Client: The target is Zwei Ig domain protein zig-8-like, from Neoptera.

Target sequence: MQESKEFPTSRAYTTLTDEPKFAEPIPNVTVALGRDAALPCVVENLGEYKVAWIHIDRQMILTIHRHVITKVQRFSVSHDSQKTWLLHVSGVQQEDRGYYMCQVNTNPMINQVGYLQVV

Starting minibinder: MPPFFSRFRNGTGGMSPESYIKMFFRFKRQFKEFMKENDDEDDEERKEIKDFMKEMARFYFERFKKKFQ

Co-folded model of the target and the binder:
Amino acid sequence: MQESKEFPTSRAYTTLTDEPKFAEPIPNVTVALGRDAALPCVVENLGEYKVAWIHIDRQMILTIHRHVITKVQRFSVSHDSQKTWLLHVSGVQQEDRGYYMCQVNTNPMINQVGYLQVV
Amino acid sequence: MPPFFSRFRNGTGGMSPESYIKMFFRFKRQFKEFMKENDDEDDEERKEIKDFMKEMARFYFERFKKKFQ
Repeated sequence: MQESKEFPTSRAYTTLTDEPKFAEPIPNVTVALGRDAALPCVVENLGEYKVAWIHIDRQMILTIHRHVITKVQRFSVSHDSQKTWLLHVSGVQQEDRGYYMCQVNTNPMINQVGYLQVV
Repeated sequence: MPPFFSRFRNGTGGMSPESYIKMFFRFKRQFKEFMKENDDEDDEERKEIKDFMKEMARFYFERFKKKFQ
């Protein structure tokens, strides 16, 4: 397929230029105070690119790829085959509510936003 | 309506220009703190984090500049 003599301009080069994209929006998640929450970011074709989680309201980086950057111990990250990137928030507090951004370091960067409601 | 939150009500990821520049400075500070406190990490992992943080700072600064140019 990639070695076909037929070169449709856009399609023949898609596998050589596969780009990350978000497979679905980040759902709004509702969690009771003190319980655990997870925000999923589903990325296709991640390849060598990396995923970051950002808490927009607190203006802080939470994680970069597999690494937890924030000093707030309640945050962690996991992934399933580099596709579903879960931001975990344990023992959720009121200051954890708000908008969270999932960002991929393509050029230009792509991002999407989800919301965590605390009840 | 606050410009920051109005841009996120549809989940689009758009932010106000003021929010982009604030994010830029906050991430720059966080980057400096991370580099100071994590110099005992694996060189390759540290480089990966450093590069991403630089790309993030550049992204937010350029988006801020675009909104005013």

Consultant: Every structure and binding effect discussed here is predicted rather than measured.

Client: What do the binder replacements G13E, in a loop, and K22L, in helix 1, do in the first trial?

Consultant: Predicted binding is unchanged, so the starting design remains the current lead. Position 13 makes no lasting target contact either way. Leucine 22 lies against the target's Q59, which lysine only grazes, without evident benefit.

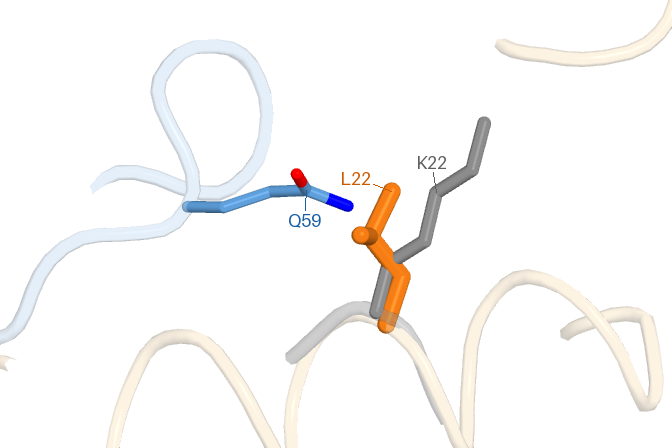
K22L beside target Q59, with the old side chain gray, the new one orange and target residues blue. Dashes in these pictures mark polar contacts in a single prediction; the description keeps to bonds found in a majority of the models.

Client: What about M23I in helix 1 with F52L in helix 2?

Consultant: The pair is predicted to destabilize the complex greatly. Position 23 still meets target Q59, but leucine 52 loses the phenylalanine's contacts with target V51, A52 and M109. The ring probably covers a surface too broad for leucine, though M23I may share the blame.

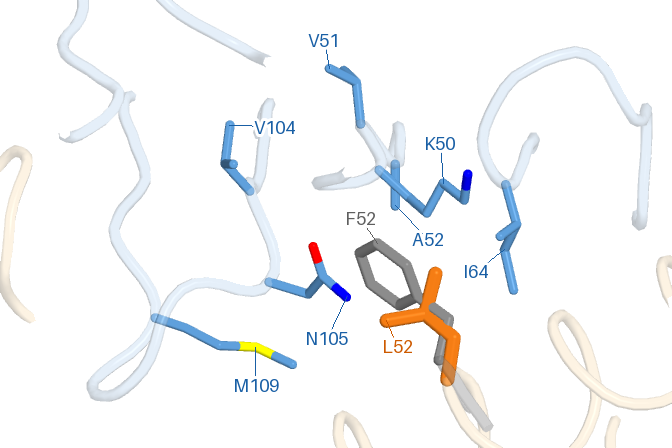
F52L among target K50, V51, A52, I64, N105 and M109.

Client: And F5A in the loop with R26S in helix 1?

Consultant: Predicted binding is improved, and both replacements enter the current lead. Alanine 5 gives up contacts with target D57 and Y99, while serine 26 adds a hydrogen bond to the target's Q59 backbone. A short polar side chain may suit that strand, but neither replacement is tested alone.

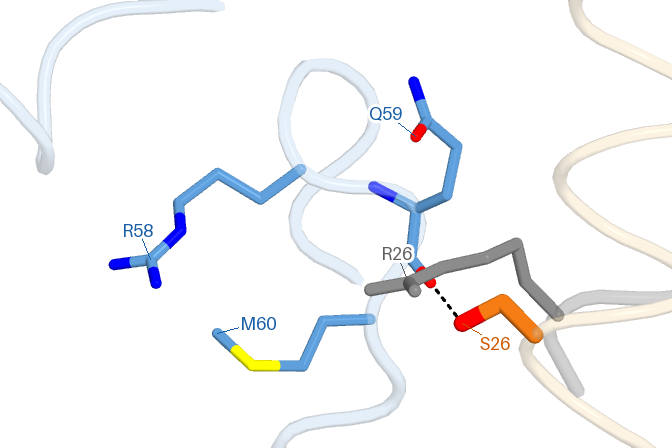
R26S near target R58, Q59 and M60.

Client: How do I49H and M56I, both in helix 2, fare?

Consultant: They come out behind in the prediction. Histidine 49 adds a contact with target K50, while the binder's isoleucine 56 keeps target I54 and I61 but loses A52. A polar ring beside target I64, or the loss of methionine's reach, could be responsible.

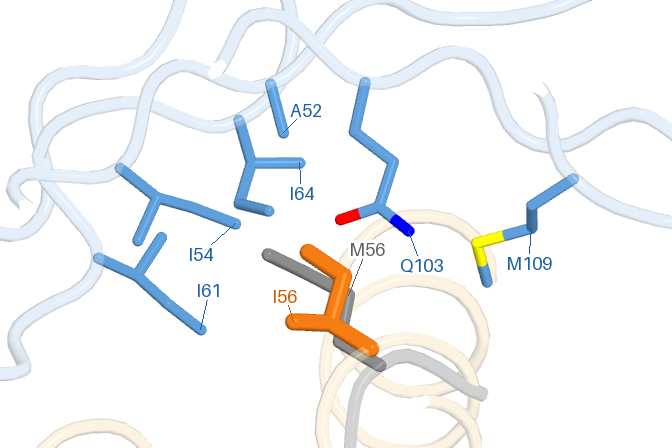
M56I with target A52, I54, I61 and their neighbors.

Client: What happens with F8L in the loop and M53F in helix 2?

Consultant: They are predicted to be harmless, but are not carried forward. Position 8 trades target Y99 for V113, and phenylalanine 53 reaches target I69 as well as I61 and I64. Both positions stay hydrophobic, which may explain the tolerance.

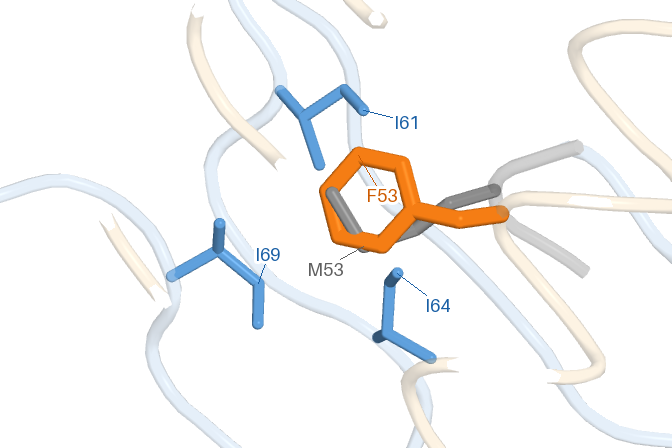
M53F beside target I61, I64 and I69.

Client: And F27L in helix 1 with F59E in helix 2?

Consultant: Predicted binding stays about level, so the current lead stands. Leucine 27 keeps target I61 but loses I54 and M60, while glutamate 59 hydrogen-bonds to the target's M109 backbone. The gain may offset the loss.

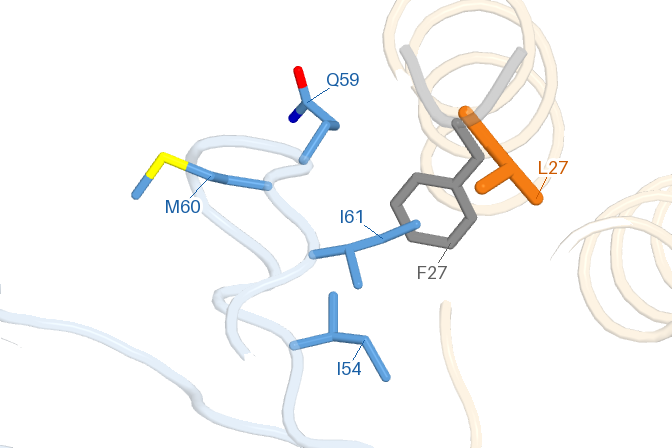
F27L against target I54, Q59, M60 and I61.

Client: What do M23E and E37K do in helix 1?

Consultant: They are computed to be strongly unfavorable. Binder E37 forms a salt bridge with target K71; lysine removes it and brings like charges near each other. Glutamate 23 still contacts target Q59, but carries a charge toward the hydrophobic I54 and I56 there. Either change could be costly.

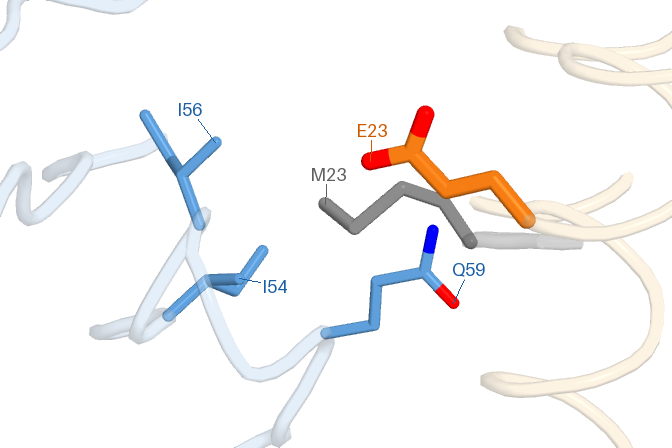
M23E near target I54, I56 and Q59.

Client: How about F8W in the loop with Q30V in helix 1?

Consultant: Predicted binding is sharply reduced. Valine's side chain cannot make glutamine 30's hydrogen bond to the target's I61 backbone, and contact with M60 goes too. That seems a likely cause, although the bulkier tryptophan 8 also shifts from target Y99 to I56 and V113.

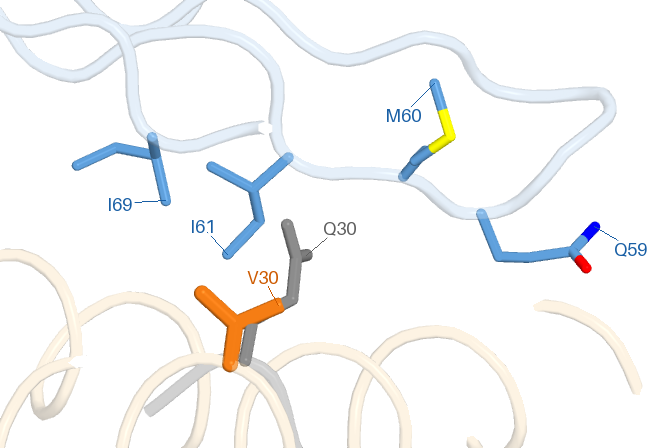
Q30V alongside target Q59, M60, I61 and I69.

Client: And E45I with F59A, both in helix 2?

Consultant: This pair comes out ahead in the prediction and joins the current lead. Isoleucine 45 still rests on target H67, but loses glutamate's hydrogen bond to it and the salt bridge with target R66. Alanine 59 keeps contact with target M109. These local changes do not explain the gain, though new hydrogen bonds from binder Q30 and E48 may contribute.

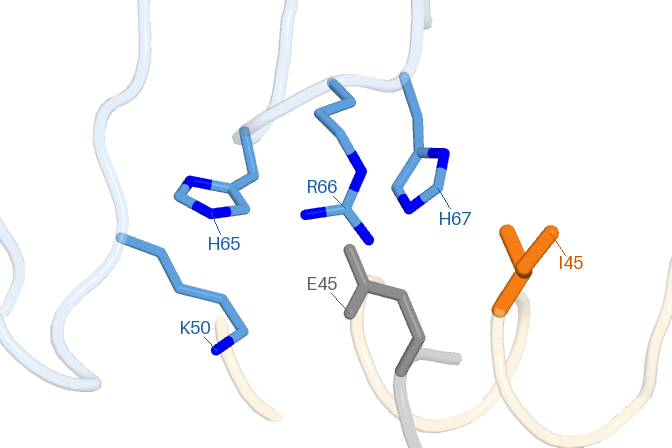
E45I near target K50, H65, R66 and H67.

Client: What follows from R9L in the loop and I49V in helix 2?

Consultant: Together they are predicted to be harmful. Position 9 has no stable target partner before or after, and valine 49 retains target H67 and I69. Binder P2 loses target Y115, but the contacts offer no clear explanation.

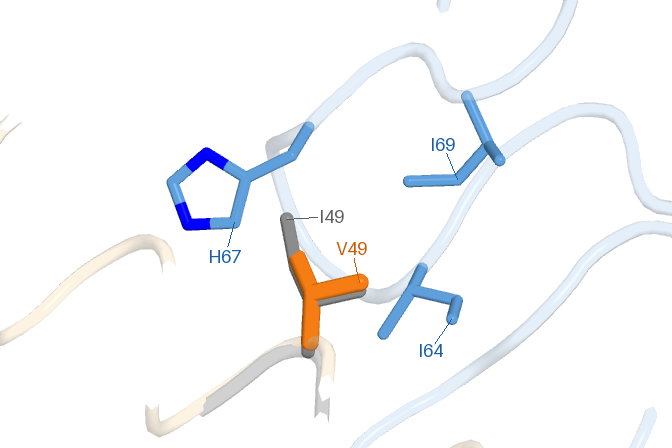
I49V beside target I64, H67 and I69.

Client: What about K22T in helix 1 and E62R in helix 2?

Consultant: The computed effect is neutral, and neither is kept. Threonine 22 largely withdraws from target Q59, while arginine 62 gains a hydrogen bond to N107 in a target loop. These changes may cancel, or simply matter little.

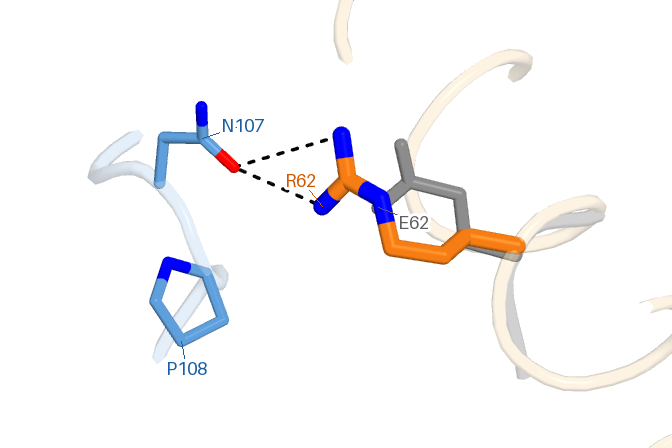
E62R near target N107 and P108.

Client: And T12M in the loop with R58N in helix 2?

Consultant: Predicted binding is reduced. Methionine 12 keeps target M101 and adds a backbone hydrogen bond to target N111, but asparagine 58 loses arginine's hydrogen bond to target N107, perhaps for lack of reach. Binder F27 also loses target Q59 and M60.

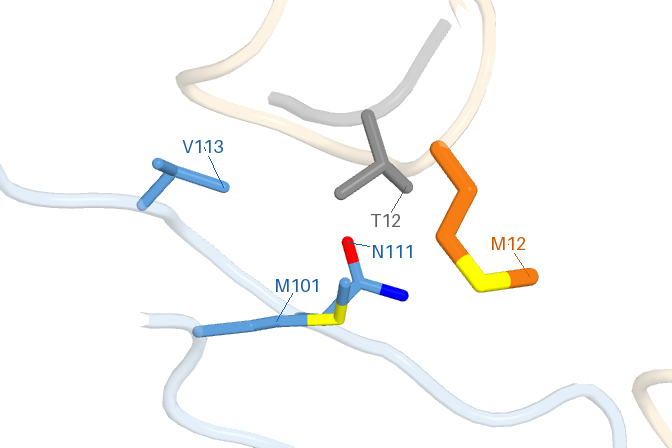
T12M among target M101, N111 and V113.

Client: What if the loop replacement F8L is paired with F27L in helix 1?

Consultant: That falls far behind in the prediction. Leucine 8 retains only target V113, losing I56 and Y99, and leucine 27 retains only target I61. Each appears in a neutral trial on an earlier lead, so perhaps shrinking both rings removes too much hydrophobic coverage, or their earlier partners compensate.

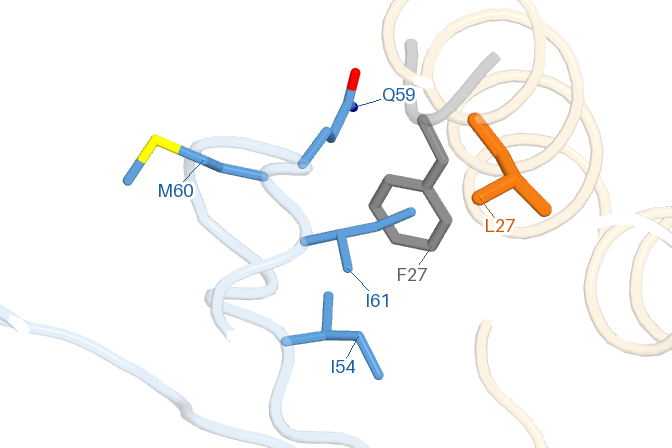
F27L with target I54, Q59, M60 and I61.

Client: How do Y20I and K22H fare in helix 1?

Consultant: They are predicted to be very harmful. Position 20 loses a glancing contact with target N111, and histidine 22 scarcely reaches target Q59. Since threonine 22 withdraws similarly in a neutral trial, suspicion falls on losing the tyrosine, which might support the binder's own shape.

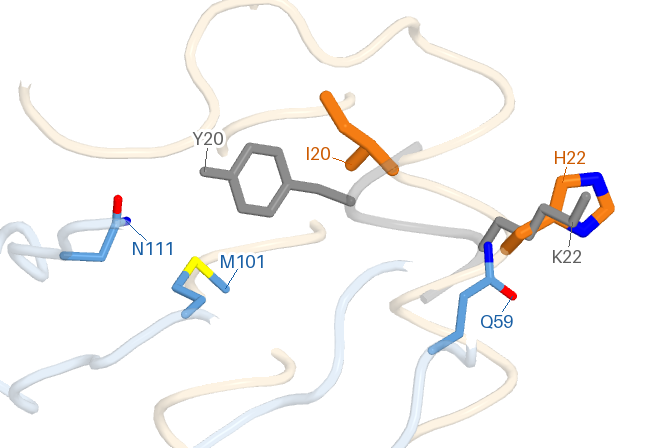
K22H and Y20I near target Q59, M101 and N111.

Client: And P2Y in the loop with Y20V in helix 1?

Consultant: The complex is predicted to be greatly destabilized. Tyrosine 2 loses proline's contact with target Y115, and valine 20 has no persistent target partner. The Y115 contact also disappears in the neutral K22T and E62R trial, which again suggests that binder Y20 matters, without isolating it.

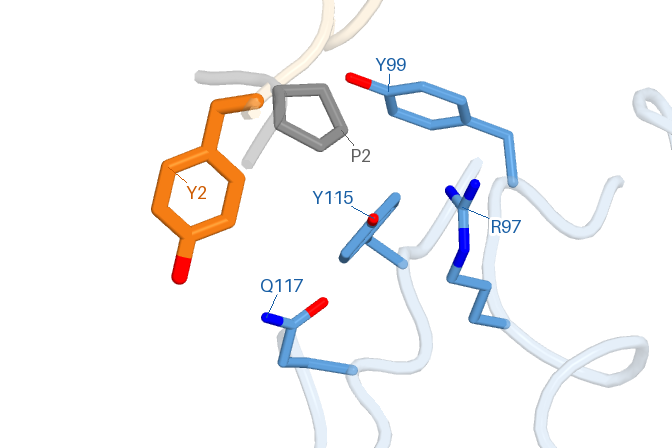
P2Y with target R97, Y99, Y115 and Q117.

Client: What about E37R in helix 1 with E55R in helix 2?

Consultant: Predicted binding is essentially unchanged, so the current lead stays. Arginine 37 exchanges the salt bridge with target K71 for a hydrogen bond to the target's I69 backbone. Arginine 55 still touches target N105 but loses its hydrogen bond. Losing the salt bridge therefore seems insufficient to explain the earlier M23E and E37K result.

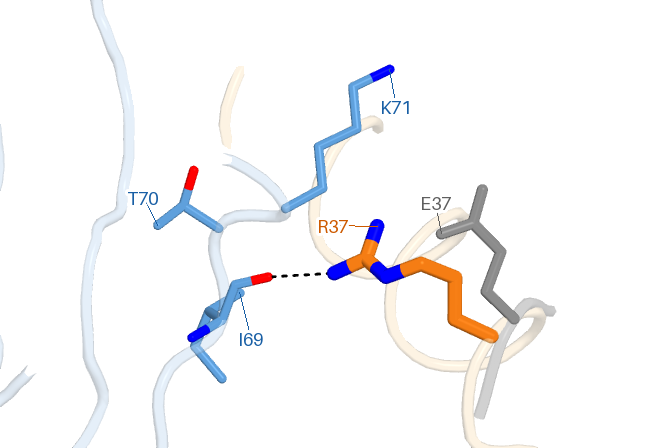
E37R beside target I69, T70 and K71.

Client: Which design is best overall?

Consultant: The one carrying F5A, R26S, E45I and F59A. Its predicted binding is improved over the start, and its interface is modelled with confidence.

Final sequence: MPPFASRFRNGTGGMSPESYIKMFFSFKRQFKEFMKENDDEDDEIRKEIKDFMKEMARAYFERFKKKFQ

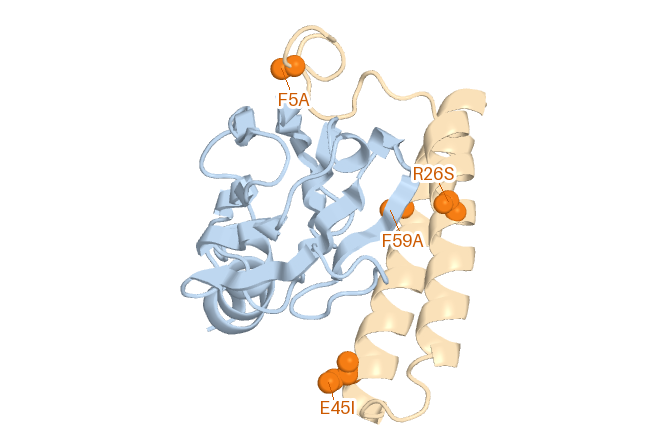
The whole final complex, with the target pale blue, the binder pale orange and side chains that differ from the start as orange spheres.

Client: So what does this target want from a binder?

Consultant: The predictions favor broad hydrophobic side chains over the target's strands: binder F27 on target I54, M60 and I61, binder F52 around target A52, I64 and M109, and binder F8 on target I56, Y99 and V113. They also favor polar side chains, binder S26 and Q30, that hydrogen-bond to the target backbone at Q59 and I61. Isoleucine suits binder position 45, alanine suffices at 59, and the salt bridges from 37 and 45 appear dispensable.

Because the replacements come in pairs, individual warnings are inferences. On the binder, the predictions argue against shrinking F52, shrinking F8 and F27 together, putting a negative charge at 23, removing Q30's hydrogen bonding, or exchanging Y20 for a smaller branched residue.